# Substitutions in a Minibinder Against Translation Initiation Factor IF-2

The binder covers a patch of strands and loops on translation initiation factor IF-2 from a Candidatus Bathyarchaeota archaeon. One loop presents aromatic side chains followed by arginines, and the neighbouring strands mix nonpolar residues with glutamines. The 67-residue binder meets this surface mainly through its first and fourth helices.

Target sequence: MGKLRIKTDKIGVVVKADTLGSLEALITELSKREVPVRLADIGDISKRDFIEAKVTAKEKPEYGVILGFNVRILPEAGEESSGVPVCIGNIIYRVVEDYVTWLKSKQEEKIKMIVSTLVFPGKLRILPGYVFRRSKPAIVGVEVLAGRIKPKEELMKDDGENIGSILQVQDKGKPIPEATKGMQVAISIDKAVIGRNIDEGSVLYVDIPEQHYKMFKQTYANILSAEEHAVLEEIAEIKRRRKALWGF

Starting binder: MDLEKLRKFFDFSEKDMDYIMDVFEELLDLDDDEIYELFKEKMKKNPKFKENWYNYYYIFLEWKENR

The two are predicted to dock like this:
Amino acid sequence: MGKLRIKTDKIGVVVKADTLGSLEALITELSKREVPVRLADIGDISKRDFIEAKVTAKEKPEYGVILGFNVRILPEAGEESSGVPVCIGNIIYRVVEDYVTWLKSKQEEKIKMIVSTLVFPGKLRILPGYVFRRSKPAIVGVEVLAGRIKPKEELMKDDGENIGSILQVQDKGKPIPEATKGMQVAISIDKAVIGRNIDEGSVLYVDIPEQHYKMFKQTYANILSAEEHAVLEEIAEIKRRRKALWGF
Amino acid sequence: MDLEKLRKFFDFSEKDMDYIMDVFEELLDLDDDEIYELFKEKMKKNPKFKENWYNYYYIFLEWKENR
Repeated sequence: MGKLRIKTDKIGVVVKADTLGSLEALITELSKREVPVRLADIGDISKRDFIEAKVTAKEKPEYGVILGFNVRILPEAGEESSGVPVCIGNIIYRVVEDYVTWLKSKQEEKIKMIVSTLVFPGKLRILPGYVFRRSKPAIVGVEVLAGRIKPKEELMKDDGENIGSILQVQDKGKPIPEATKGMQVAISIDKAVIGRNIDEGSVLYVDIPEQHYKMFKQTYANILSAEEHAVLEEIAEIKRRRKALWGF
Repeated sequence: MDLEKLRKFFDFSEKDMDYIMDVFEELLDLDDDEIYELFKEKMKKNPKFKENWYNYYYIFLEWKENR
């Protein structure tokens, strides 16, 4: 029965090594990178090590990990291993680097997931003479003036009136997932009526949810270009004519 | 609707225009119930039109209504 070298109730990784010296070296390397340690002990990775990692994972998944040096996962621990990343190796700095690489990849995946749900700013103009269907849905040629547009995004007029959703975006007859500045594309809009709520030459904007605007102003400001920020503020100005505190 | 602008904006070749106009003319006199499925079927046979068939269906309806 191995002796615990570190055991706390704090959030942190689980560390296992074959000797006290290697355990301390691994802890030292983790300390340099400001990685908290919940449990550090000599011995192979046991069922309890997985349980401890899962406790941490509930609050901070980035630390719900087991790092091992010159150790193995015990056979009886296999049932508890599901969903717990394990970094095992025979070179101390590589075990730590493998963890750091895993952590970076998980953070990048998280950011990608969040970004994929954000509605980005976009500004477009209906090209005069390119009305292919007036309504139900309207199908029109447009030029993207700034930012981007995608299927399923909603559009609004320059007075803030919502005119429905983009059903499809196509470039030269081919459906595309996104159109950006300078592109001339066909779009279909489910609630637009040419000659009623919009006209040829009208300028339209992506109707951005209020919460997404706040995210672009705070945590995710770096993912927008200067031009996209400018369109975002045009959208906010339009929205604030209807709701003065929109986006606060 | 202006067929010349349709051709240019959707980048239809002469053969593409012949194909879609043949479909438009063939289906013109059919009942609405029959047109949707047949139009879909004919568009899906041609790689140029298959991914976007229902937009072309709506364009057909606009063309038919404004003849």

All structures and outcomes here are computed, with no binding measurement behind them. Each variant is compared with the parent sequence, the best design at that point. Residues numbered up to 67 are the binder's, and those above 100 are the target's.

## 1. I59T

I59T is predicted to be very harmful, leaving no reliable model of the complex. In the parent, I59 of helix 4 rests against the target's F132. Threonine is smaller and polar, and probably covers that ring poorly.

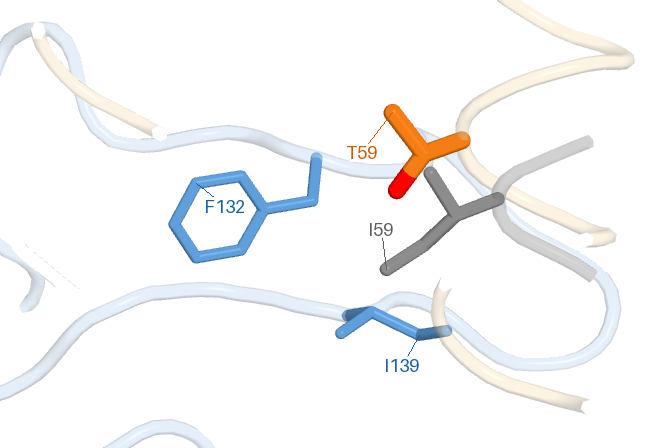
I59T beside F132 and I139, with the old side chain gray, the new one orange and target residues blue. Each close-up shows one of several predicted models, with close polar atoms joined by dashes; a bond that most other predictions lack is treated as absent in the text.

## 2. Y58H

The prediction for Y58H is helpful, and this variant becomes the parent. Histidine in helix 4 keeps tyrosine's packing on R133 and P137 and its backbone hydrogen bond to R133. The smaller ring adds hydrogen bonds to R133 and the K136 backbone, which may outweigh the bond lost between N52 and Q170.

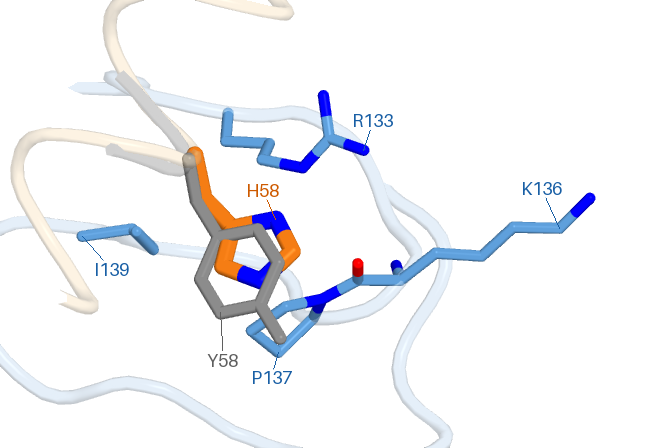
Y58H with the target's R133, K136, P137 and I139.

## 3. F10Y + E51D + L61F

Together, F10Y + E51D + L61F are predicted to be severely harmful, and no dependable pose emerges. F10 had packed on F132 and A186, E51 on P175, and L61 on R133. A hydroxyl may suit the nonpolar surroundings of F10 badly, but the substitutions cannot be judged separately.

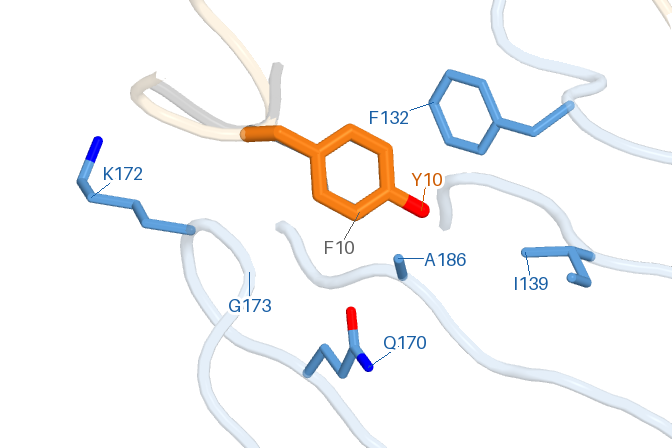
F10Y near the target's F132, G173 and A186.

## 4. D11N + N52L + E62Q

D11N + N52L + E62Q is also predicted to do great harm, with the binder's placement uncertain. The variant neutralizes D11, which lay against K172, and E62, which formed salt bridges with R133 and R134. Leucine also lacks the amide through which N52 could bond to Q168. Any of these losses might matter.

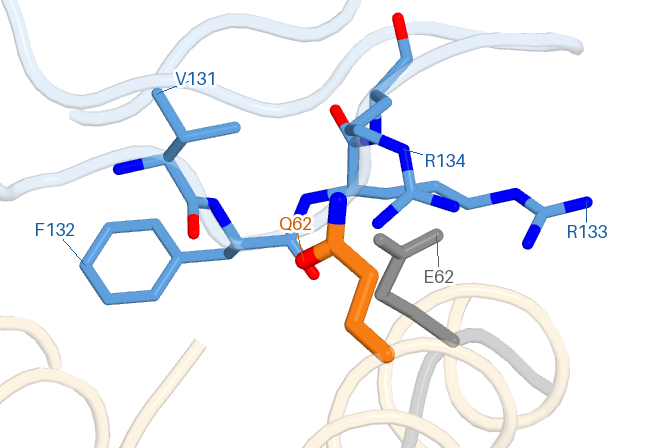
E62Q beside the target's R133 and R134.

## 5. F9I + E51K + L61I

For F9I + E51K + L61I, the predicted effect is strongly harmful, without a trustworthy pose. F9 of helix 1 had spread across Y130, F132, G141, V185 and A186, an area that isoleucine may be too short to cover. The charge reversal beside P175 and the altered branching beside R133 could also contribute.

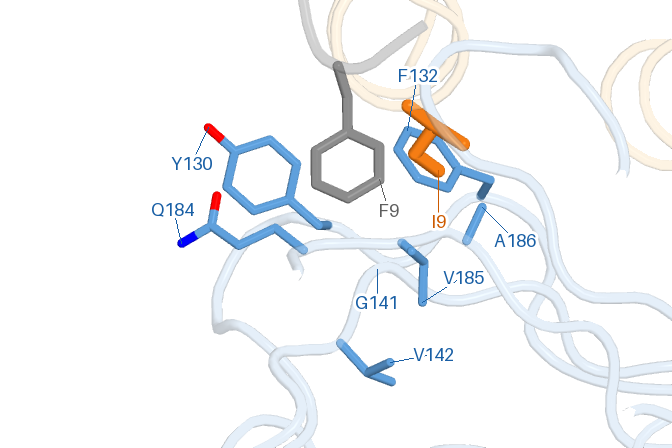
F9I among the target's Y130, F132, G141, V185 and A186.

## 6. K5A + F10L + E62K

K5A + F10L + E62K is predicted to be highly harmful and yields no credible complex. It trims side chains that packed on Y130 and F132, and puts a positive charge where E62 paired with arginines. Repulsion is a plausible cause, though not an isolated one.

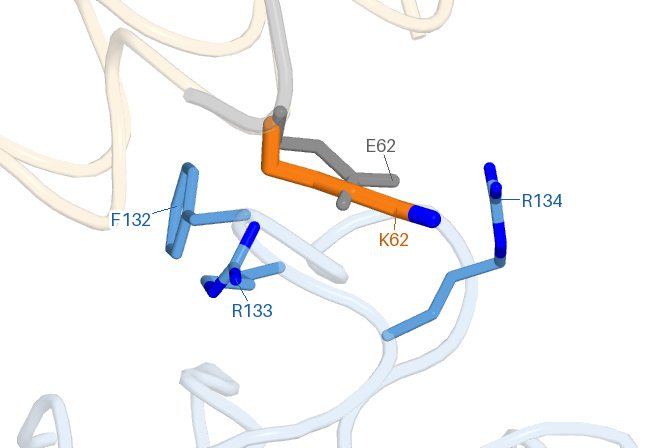
E62K with the target's F132, R133 and R134.

## 7. F9L + D11S + E65D

With F9L + D11S + E65D, the prediction is again very harmful and the pose unresolved. E65 only grazed R133, so losing the broad ring of F9 or the charge of D11 beside K172 seems the likelier explanation.

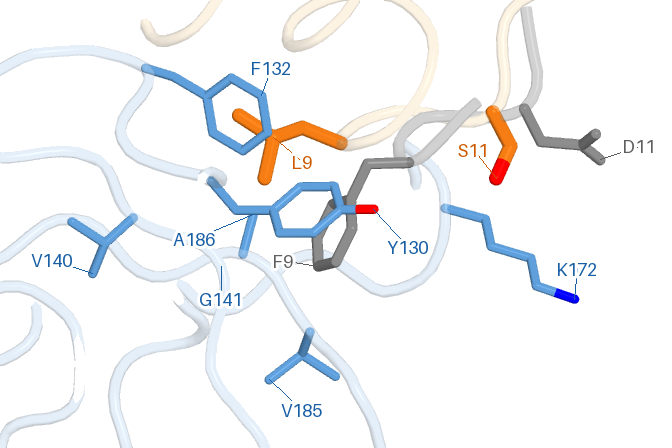
F9L and D11S near the target's Y130, F132, K172 and A186.

## 8. L61E

L61E alone is predicted to be markedly harmful. Glutamate replaces leucine's packing on R133 with a salt bridge, and new hydrogen bonds appear elsewhere, while those from H58 to R133 and from N66 to R134 disappear. This exchange does not readily explain so large a decline, but it shows that an added salt bridge need not improve a design.

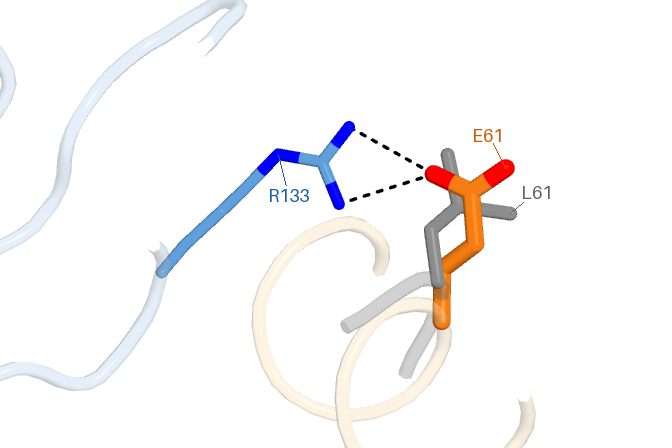
L61E next to the target's R133.

## 9. D11E + I59Q + N66W

The combination D11E + I59Q + N66W is predicted to be very harmful, giving no convincing pose. It lengthens the acid beside K172 and replaces the amide that bonded to R134. As with I59T, a polar residue now faces F132, which may be enough to account for the result.

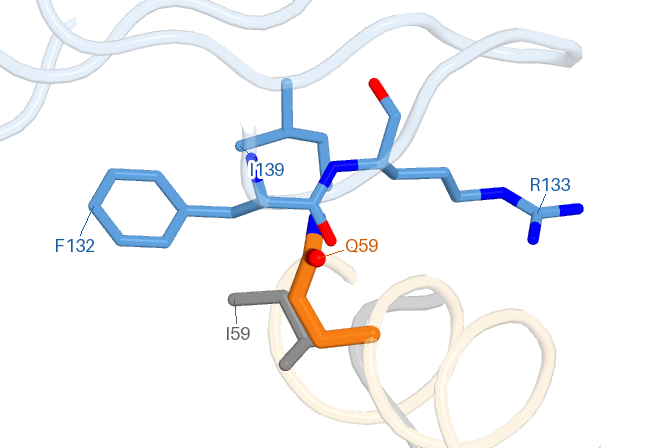
I59Q with the target's F132, R133 and I139.

## 10. D11N + L61F + E62K

D11N + L61F + E62K is likewise predicted to be severely harmful, and the binder cannot be placed reliably. Acids beside K172, R133 and R134 are lost, and a bulkier residue faces R133. Each substitution has appeared before, but only in combination, so their shares remain unknown.

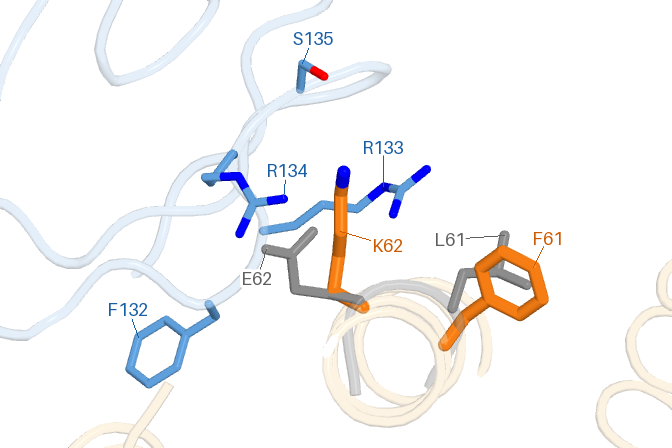
E62K and L61F near the target's R133 and R134.

## 11. K5R + K8E + F9M

K5R + K8E + F9M, all in helix 1, is predicted to be helpful and is carried forward. R5 keeps the contact with Y130 and extends to G129. K8 had no steady partner, whereas E8 packs on Y130 and hydrogen-bonds to it. M9 gives up L127 and Q184 but retains the rest of phenylalanine's footprint, perhaps because it is long and flexible. The gain belongs to the set as a whole.

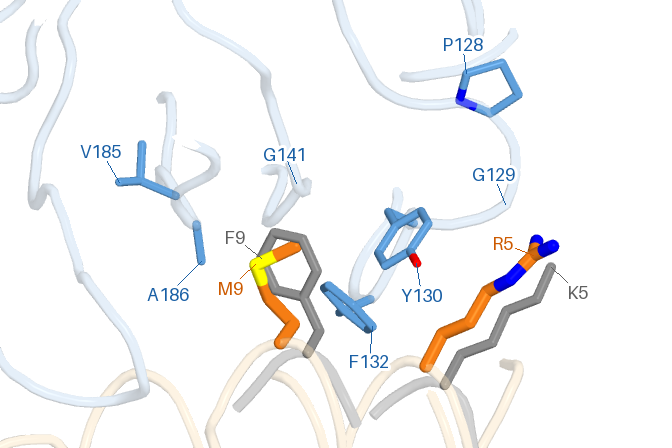
F9M and K5R with the target's G129, Y130, F132 and A186.

## 12. M17F + N52Q + N55F

The prediction for M17F + N52Q + N55F is harmless but no better, so the parent stays. Position 17 has no steady target contact either way. Q52 keeps the hydrogen bonds to Q168 and Q170 but loses that to the G173 backbone. F55 still packs on I139 and trades a bond to Q168 for packing on Q170. E62 also loses its salt bridge with R133, and gains and losses may roughly cancel.

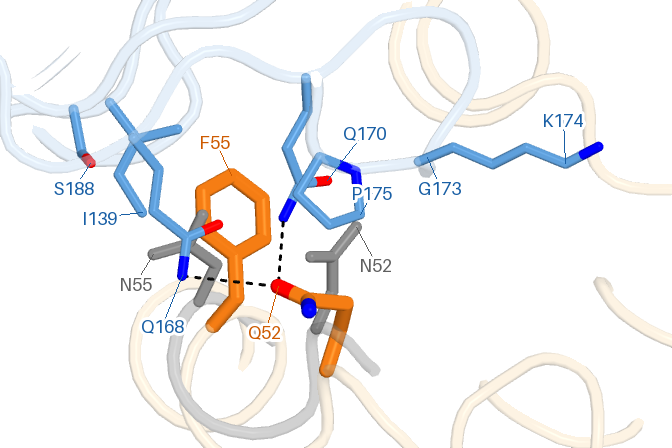
N52Q and N55F near the target's I139, Q168, Q170 and P175.

## 13. F10M + N55F + L61E

F10M + N55F + L61E is predicted to be strongly harmful. M10 leaves F132 and A186 for Q170 and G173, and M9 loses G141 and A186, suggesting that helix 1 sits less snugly. F55 packs on I139, Q168 and Q170, while E61 hardly reaches R133. Since L61E was already harmful alone, the blame cannot be fixed on F10M.

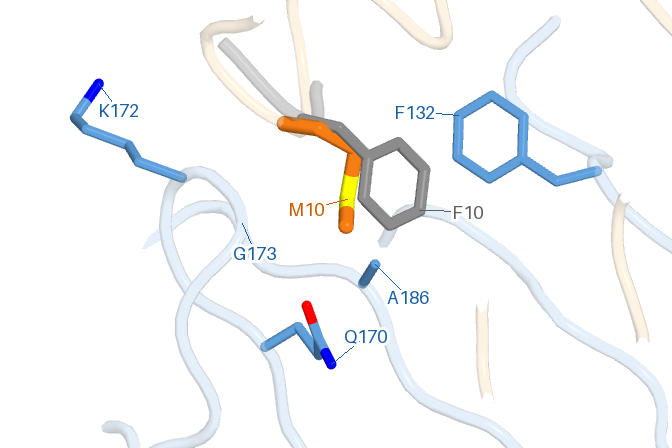
F10M with the target's F132, Q170, G173 and A186.

## 14. D2R + Y56E + L61F

For D2R + Y56E + L61F, the prediction is very harmful, with no well-defined pose. The replaced residues only brushed the target, D2 at G129 and F132, Y56 at G173 and L61 at R133. These contacts do not explain the outcome, which might reflect disturbed packing within the binder.

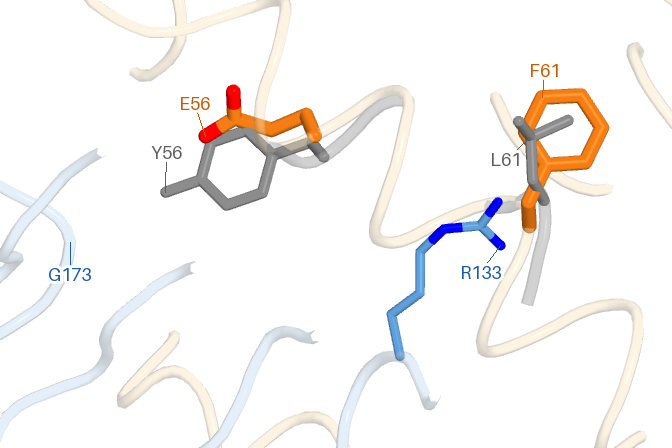
L61F and Y56E near the target's R133 and G173.

## 15. N52Q + N55F + H58L

N52Q + N55F + H58L is predicted to be helpful and becomes the parent. Q52 bonds to Q168 and Q170, and F55 packs on both and on I139. L58 gives up histidine's bond to K136 but keeps R133 and P137, bonds to R133 through its backbone, and gains I139. L58 and F55 plausibly form a shared nonpolar surface over I139. Comparison with variant 12 points toward H58L, although that variant also carried M17F.

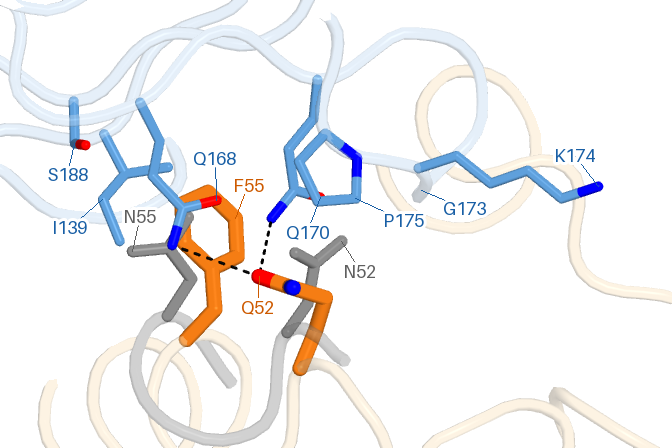
N52Q and N55F beside the target's I139, Q168, Q170 and P175.

## 16. L58V

L58V is predicted to be very harmful. Valine keeps the contacts with R133 but loses P137 and I139, while F55 loses Q168 and I59 loses F132. Tyrosine, histidine and leucine all reach P137, so valine is probably too short, and it is also less suited to a helix.

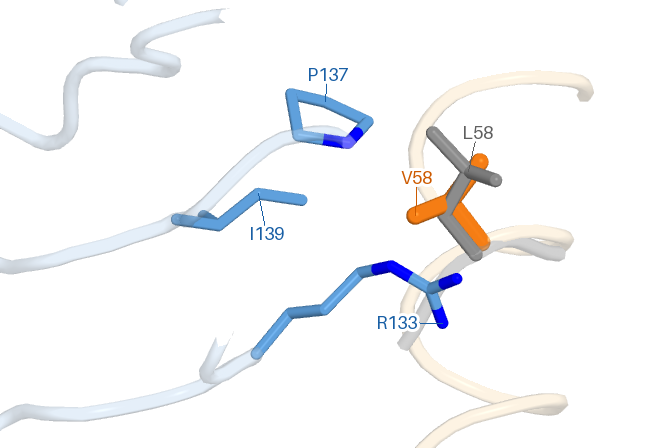
L58V with the target's R133, P137 and I139.

## What the target wants from a binder

The best design is variant 15, carrying K5R + K8E + F9M + N52Q + N55F + L58 in place of the original Y58. Its predicted binding is far better than that of the starting design, and its interface is modelled with confidence.

Final binder: MDLERLREMFDFSEKDMDYIMDVFEELLDLDDDEIYELFKEKMKKNPKFKEQWYFYYLIFLEWKENR

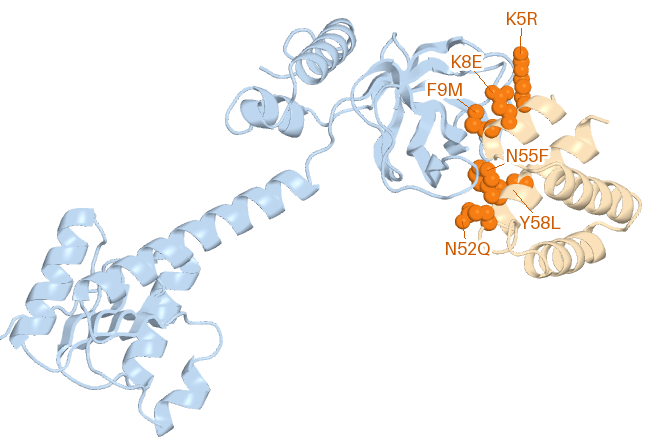
The final complex, with the target pale blue, the binder pale orange and side chains that differ from the start as orange spheres.

The predictions favor nonpolar cover for the target's F132, supplied by binder residues M1, L6, M9, F10 and I59. Methionine or phenylalanine at position 9 also spans Y130, G141, V185 and A186, with R5 and E8 flanking Y130. On helix 4, they favor a side chain at 58 that reaches P137, preferably leucine paired with F55 over I139. Around the edge, the favored design places an amide at 52 by Q168 and Q170, D11 by K172, and E62 and N66 by R134.

Single substitutions argue against threonine at 59, valine at 58 and glutamate at 61. Branched residues at 9, replacement of F10 and loss of the acids at 11 and 62 also merit caution, though they are predicted to be harmful only within combinations and were never tested alone.